# Designing a minibinder against a Phycisphaerae phosphinothricin acetyltransferase

The target is a phosphinothricin acetyltransferase from Phycisphaerae, and the sequence used may represent one domain of the protein. The binding site centers on a helical stretch from D37 to V49, where small alanines sit among charged side chains. It extends to Y50, the strand residue A70, a loop region from K72 to W79, and another from P173 to D176. All structures and outcomes described here are computational predictions, and none is an experimental measurement.

Target sequence: MRIRLMQREDCGPVADVLNHAISTGIAHFGTVMTNEDEVRADWEATRAVYPWLVAGSDDDSFIGFAKASAWKSRKAYAWTVESGIYLVEGAQGKGVGSALYESLFTALRAQGYRVVLAGVSVPNPASERLHETLGMRRVGDIAPAGYKHGQWVDVRIYQKLLSPCDGTDIPMPIRDVQSTWDELEAKKQVNT

Starting binder, 64 residues: MSEKDDIYDNLSEDSLYRVISQARFIAEWGLEFGANPDAVRAYEDFKRERGDRPRIRRILDELR

Modelled complex:
């Protein structure tokens, strides 16, 4: 299994895995199917500063993706991201989610982001376990949060602190995704 | 002909709004994020190239 930055060729598979989540459960709050053009537009608009990571199998088959996005479009929230993670059917329980999120958090921390928030539609024991095993803290439930597939849905909010946030620590400017990723990859090659 | 092949013309209203909002947010805070001039240039080019299309004009006006 290999984790890499998303490329243009991944837009189709990403749209497919999102559409599976939209149509088959409560794991994604979207109620309208997406498509490759919408994924590409989202990705191209955000990829410079918000990482999108893809997990591929040994034969480079798409197994899942994780991304960050702005939590809110306001200056004060610039160092806080929302995360999302989606795996193809049958990839659960194989460590793919943990590997994607660990790589995502490593990249986000290196870019200078401080806080990650993740909303998980509950009940979703696999996703709840993933977030908790990664050391994310449950900070609240919005019960109910929304209505989908004929039912009210609760959302659990998890938080990851990527680095300490104290009242005297002035956050640094956010670094771009590509140069940060290249530095992280170069360190793997140099170090044992 | 670039209008016919432009992915932005095929987006839903909600997705187009979201994409433009995110591009604007990144461009406006690029100077405070350590000067991301490529994002600023890309957003200004986007507005120059597409800003008179009715759907996009409406959104840009709302975000002003």
């Amino acid at each position: 299994m290999r984790i890499r930055l998303m490329q243009r060729e991944d837009c189709g598979p990403v749209a497919d895995v999102l559409n599976h989540a939209i149509s088959t459960g409560i794991a994604h709050f979207g109620t309208v199917m997406t498509n490759e053009d919408e994924v590409r537009a989202d990705w191209e608009a955000t990829r410079a500063v918000y990482p999108w990571l893809v997990a591929g199998s040994d034969d480079d088959s798409f197994i899942g993706f994780a991304k960050a996005s702005a939590w809110k479009s306001r200056k004060a929230y610039a160092w806080t991201v929302e995360s999302g993670i989606y795996l193809v059917e049958g990839a659960q329980g194989k460590g793919v989610g943990s590997a994607l999120y660990e790589s995502l958090f490593t990249a986000l921390r290196a870019q200078g982001y401080r806080v990650v928030l993740a909303g998980v539609s509950v009940p979703n024991p696999a996703s709840e376990r993933l977030h908790e095993t990664l050391g994310m803290r449950r900070v609240g439930d919005i019960a109910p949060a929304g209505y989908k597939h004929g039912q009210w849905v609760d959302v659990r909010i998890y938080q990851k602190l990527l680095s300490p946030c104290d009242g005297t620590d002035i956050p640094m400017p956010i670094r771009d995704v590509q140069s940060t990723w290249d530095e992280l990859e170069a360190k793997k090659q140099v170090n044992t | 002909m670039s209008e016919k092949d432009d992915i932005y013309d095929n987006l839903s209203e909600d997705s187009l709004y979201r994409v433009i909002s995110q591009a604007r947010f990144i461009a406006e805070w690029g100077l405070e994020f350590g000067a991301n001039p490529d994002a600023v240039r890309a957003y200004e080019d986007f507005k120059r190239e597409r800003g008179d299309r009715p759907r996009i004009r409406r959104i840009l006006d709302e975000l002003r």

In the starting model, binder I7, Y8 and L11, in the N-terminal loop, gather around target A41. The binder's first helix follows the target helix: S15 hydrogen-bonds to target E38, R18 forms a salt bridge with target D42, V19 rests on target A41 and D42, and I26 covers target T46, V49 and Y50. Binder F25 and E32 reach the loop around target S73 and K75.

Each candidate carries one or more replacements in the binder and is compared with the reference, the best design up to that point.

## The binder's loops and first helix

R64D, at the binder's C-terminus, scores level with the reference and is not retained. Neither arginine nor aspartate has a lasting contact with the target, which probably explains why reversing the charge makes little difference.

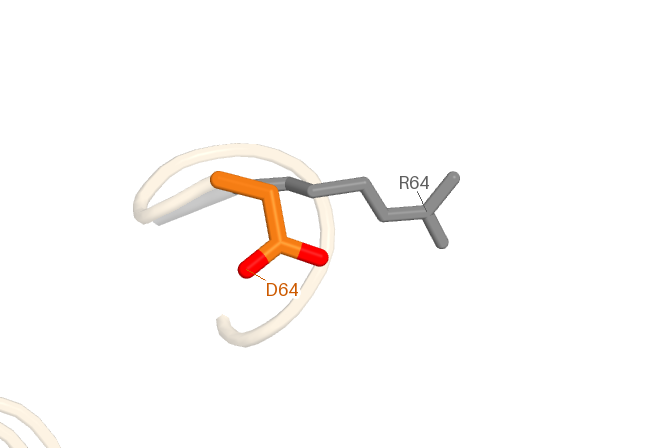
R64D has no target residue near enough to draw; close-ups show the old side chain in gray, the new one in orange and any target residues in blue. The close-ups each come from a single predicted structure, whose polar contacts are dashed; the discussion ignores those that don't recur across predictions.

L11S/F33Y is expected to hurt severely and is dropped. The model can no longer place the binder with confidence. In the reference, binder L11 lies against target E38 and A41, while F33, in the first helix, only grazes target P173. Trading leucine for a small polar serine plausibly removes a nonpolar anchor, but the tyrosine could also contribute.

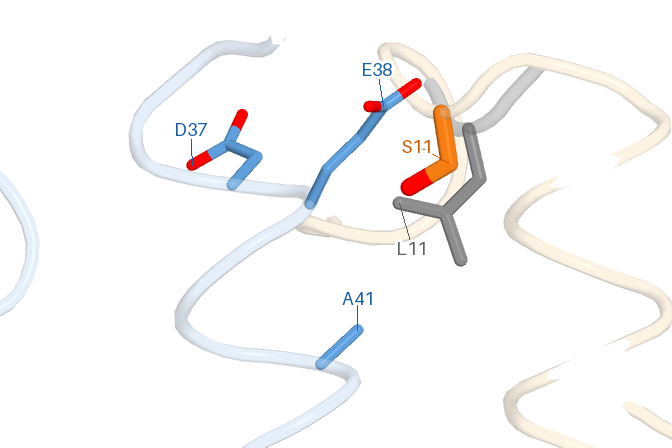
L11S with target D37, E38 and A41.

N36F, in the loop after the first helix, scores above the reference and is carried forward. The asparagine only brushes target V49, whereas phenylalanine settles against target V49, I174 and D176. Binder L11 also gains contact with target D37. Valine and isoleucine offer a nonpolar surface that a broad aromatic ring can probably cover better than a short amide.

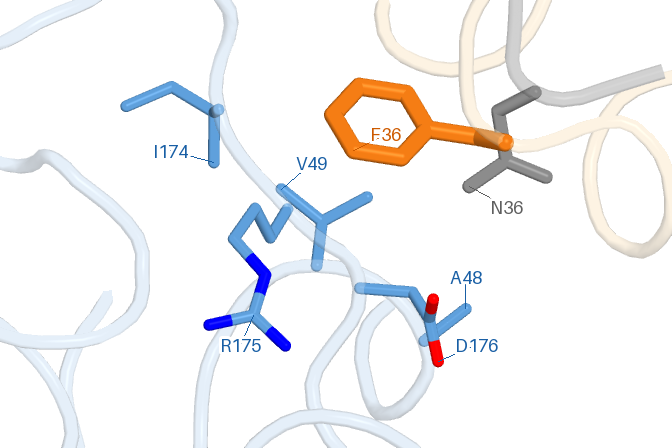
N36F with target A48, V49, I174, R175 and D176.

The candidate L11T/R18L falls far below the reference, which stays in place. No reliable binding arrangement emerges. Threonine is shorter and more polar than binder L11, which spans target D37, E38 and A41. Leucine at position 18 removes a positive charge near target D42, although the arginine is only in marginal contact in this reference. Either replacement, or both, could be responsible.

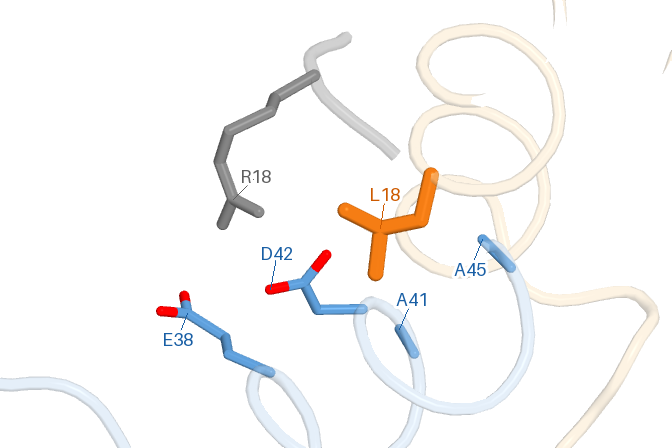
R18L, laid onto the earlier design's pose, with target E38, A41, D42 and A45.

## The surface around target V49

I26Q, in the first helix, is expected to hurt and is set aside. Isoleucine covers target T46, V49 and Y50. Glutamine keeps V49 and adds a hydrogen bond to the backbone of target A45, but leaves T46 and Y50. Elsewhere, binder V19 and F25 gain target A45 and A78, respectively, while binder I7 and L11 lose target D37, and S15 stops packing against target E38. The new hydrogen bond apparently does not repay the lost nonpolar coverage and the loosened N-terminal region.

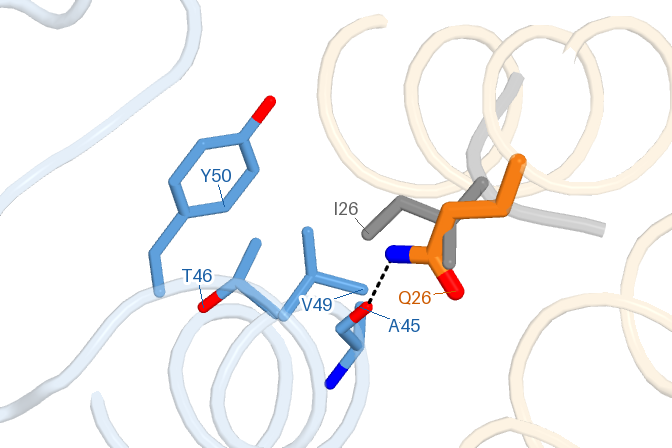
I26Q with target A45, T46, V49 and Y50.

With F36T, the design scores below the reference, so phenylalanine stays. Threonine still meets target V49 and D176 but no longer reaches I174. Binder W29 moves from target V49 and Y113 to W79, F25 gains target A70, and L11 loses target D37. Together with the asparagine result, this suggests that position 36 benefits from a side chain large and nonpolar enough to bridge target V49 and I174.

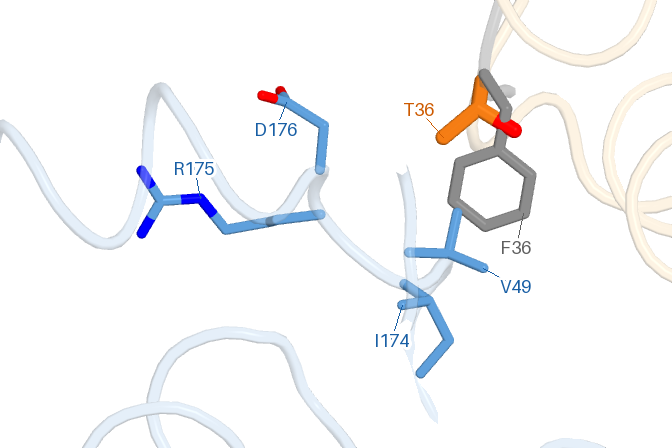
F36T with target V49, I174, R175 and D176.

## The N-terminal loop and the ends of the first helix

Y8V is expected to hurt, and the reference keeps its tyrosine. That ring makes only glancing contact with target A41 and E44, while valine has no persistent contact at all. Binder L11 also loses target D37. The tyrosine may help position the N-terminal loop, since its direct contacts alone seem too light to explain the decline.

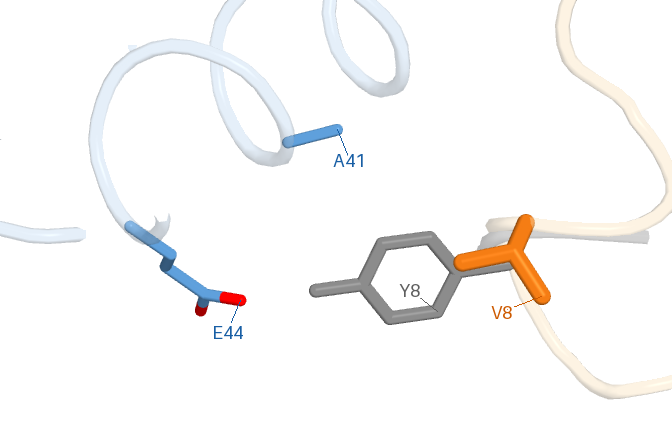
Y8V with target A41 and E44.

For F33L, the score is essentially unchanged and the replacement is not adopted. Phenylalanine, late in the first helix, rests on target W79, whereas leucine stays clear of the target. Binder W29 also loses target Y113. These contacts appear dispensable here, even though aromatic rings often pack favorably together.

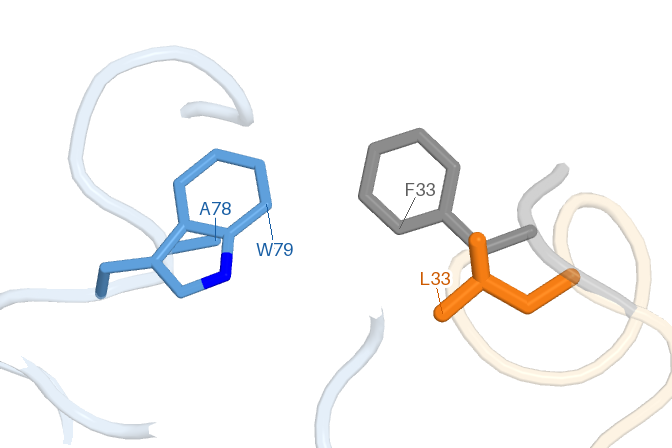
F33L with target A78 and W79.

S12D, in the N-terminal loop, is expected neither to help nor to hurt, and serine remains. Binder S12 hydrogen-bonds to target E38 through both its backbone and its side chain. Aspartate gives up those bonds and puts a negative charge near the glutamate. The contacts do not explain why this carries no evident penalty.

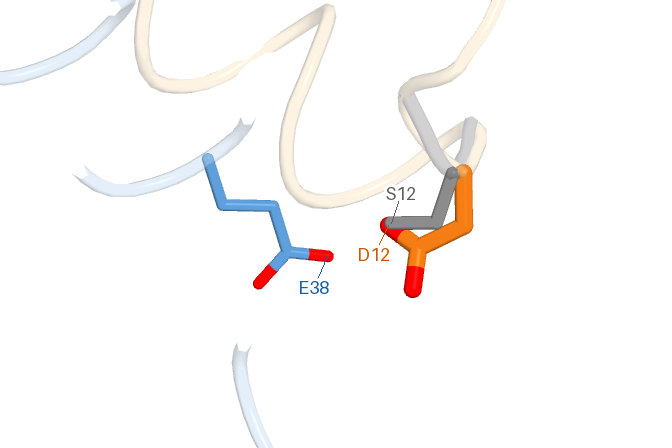
S12D beside target E38.

L11R/V19I scores far below the reference and is discarded. The binder's position on the target becomes uncertain. Arginine puts a long, charged side chain where leucine lies across target D37, E38 and A41, and the nearby acids evidently do not rescue the pair. Isoleucine adds bulk where binder V19 meets target A41 and D42. Every candidate that replaces L11 has lost a well-defined placement, pointing to leucine as an anchor, although each also carries a second replacement.

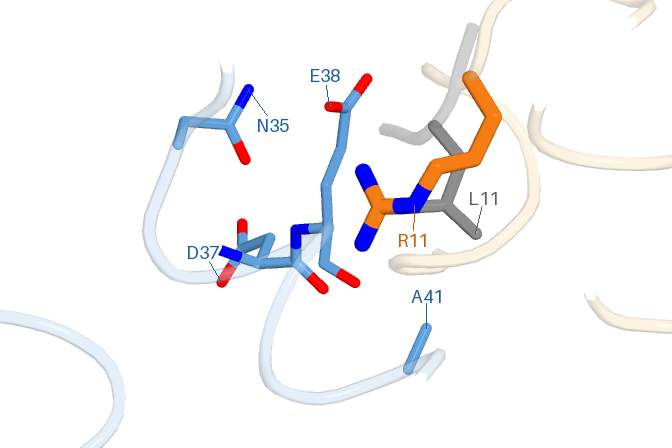
L11R with target N35, D37, E38 and A41.

A large loss is also predicted for N10Y/V19F, which is not carried forward. Loop position 10 only skims target D37, whether it holds asparagine or tyrosine. At position 19, phenylalanine keeps target A41 but exchanges D42 for A45. The ring may be too bulky for the close approach of the two helices, though its effect cannot be separated from that of N10Y.

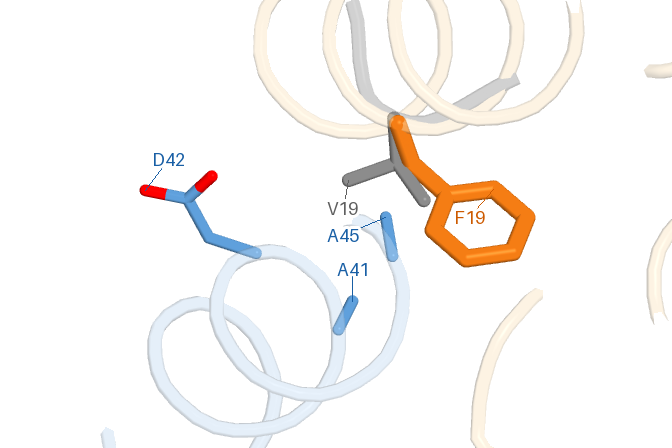
V19F with target A41, D42 and A45.

## The second helix and neighboring contacts

D38E/A42F, in the binder's second helix, is expected to help and becomes the new reference. Neither original residue holds a steady contact with the target. Binder E38, one methylene longer than aspartate, forms a salt bridge with target R47, and binder F42 lies against target E44 and A45. Binder Y8 also gains a hydrogen bond to target E44. The longer side chains appear to bring the second helix into the interface, but this candidate does not show how the benefit is divided.

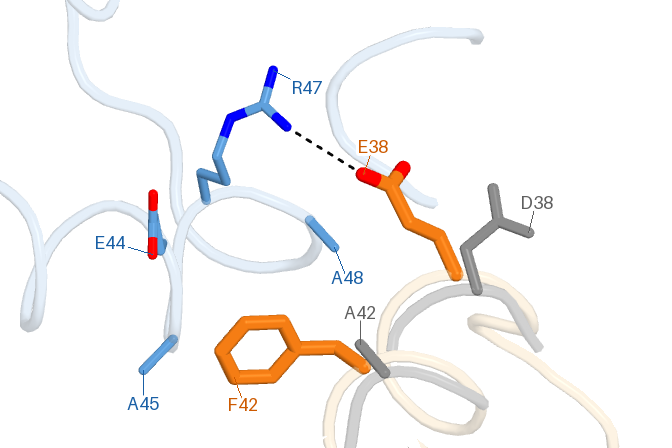
D38E/A42F with target E44, A45, R47 and A48.

Q22M, in the middle of the first helix, scores on a par with the reference, so glutamine is kept. Glutamine rests on target T46, whereas methionine turns to target A70, and binder N10 gains a hydrogen bond to target D37. One packing partner seems to substitute for another without net benefit.

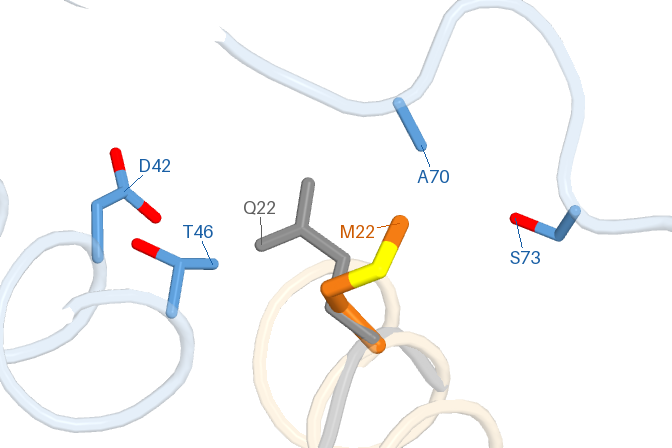
Q22M with target D42, T46, A70 and S73.

Introduced into the current reference, S12D again leaves the score about where it was and is not kept. Serine now has only a faint contact with target E38, and aspartate again brings like charges together. A loop position may have enough freedom and solvent exposure to soften that repulsion.

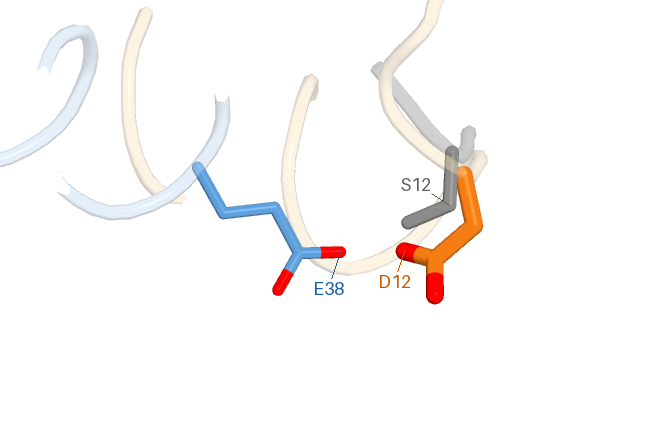
S12D in the D38E/A42F background, beside target E38.

F42V scores below the reference, and phenylalanine is retained. Valine makes no sustained contact where the ring covers target E44 and A45, and the hydrogen bond from binder Y8 to target E44 disappears. Because binder E38 is unchanged, this comparison supports a contribution from F42 itself. Reach probably matters, as neither alanine nor valine spans the gap.

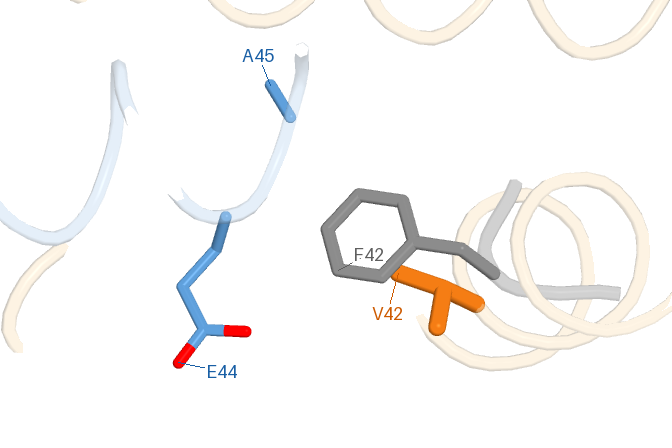
F42V with target E44 and A45.

The replacement I26L is expected to help and is adopted. Leucine touches the same target residues as isoleucine: T46, V49 and Y50. Nearby, binder F25 trades target R74 for A70, and binder W29 leaves target V49 for S73 and K75. Leucine keeps the nonpolar character that glutamine lacks, and it branches farther from the backbone than isoleucine. That shape generally suits helices and may let the neighboring rings settle better, although the contacts do not establish the cause.

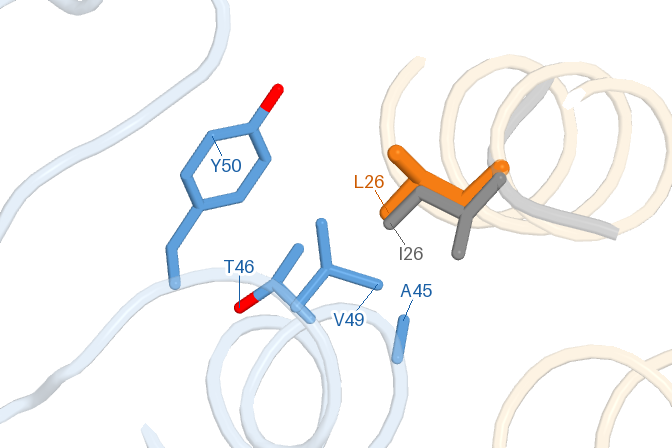
I26L with target A45, T46, V49 and Y50.

## The assembled interface

The best design overall carries I26L/N36F/D38E/A42F. It scores far above the starting binder, and its interface is predicted with confidence.

Final binder: MSEKDDIYDNLSEDSLYRVISQARFLAEWGLEFGAFPEAVRFYEDFKRERGDRPRIRRILDELR

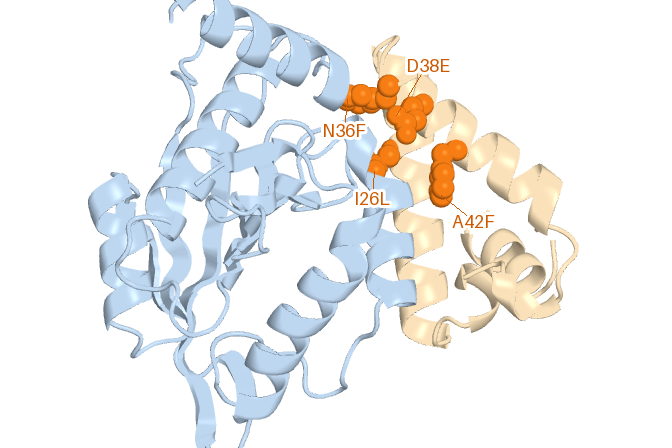
The whole final complex, with the target in pale blue, the binder in pale orange and side chains that differ from the start as orange spheres.

## What the target asks of a binder

The predictions favor nonpolar coverage along the target helix. Leucine is preferred at binder position 26, over target T46, V49 and Y50. Phenylalanine is favored at position 36, between target V49 and I174, and at position 42, against target E44 and A45. Near target A41, the results support keeping binder Y8 and, less directly, L11 and V19, which were replaced only in pairs.

Complementary polar contacts accompany this packing in the final model: binder R18 with target D42, binder E32 with target K75, binder E38 with target R47, and hydrogen bonds from binder Y8 and S15 to target E44 and E38, respectively. Binder F25 and W29 cover the loop around target S73. The separate value of these interactions is not established, and positions 12, 22, 33 and 64 tolerate the single replacements tried without gaining from them.

The predictions argue against glutamine at position 26 and against small side chains at 8, 36 and 42. With less certainty, they also disfavor polar or charged residues at 11, added bulk at 19 and loss of the arginine at 18.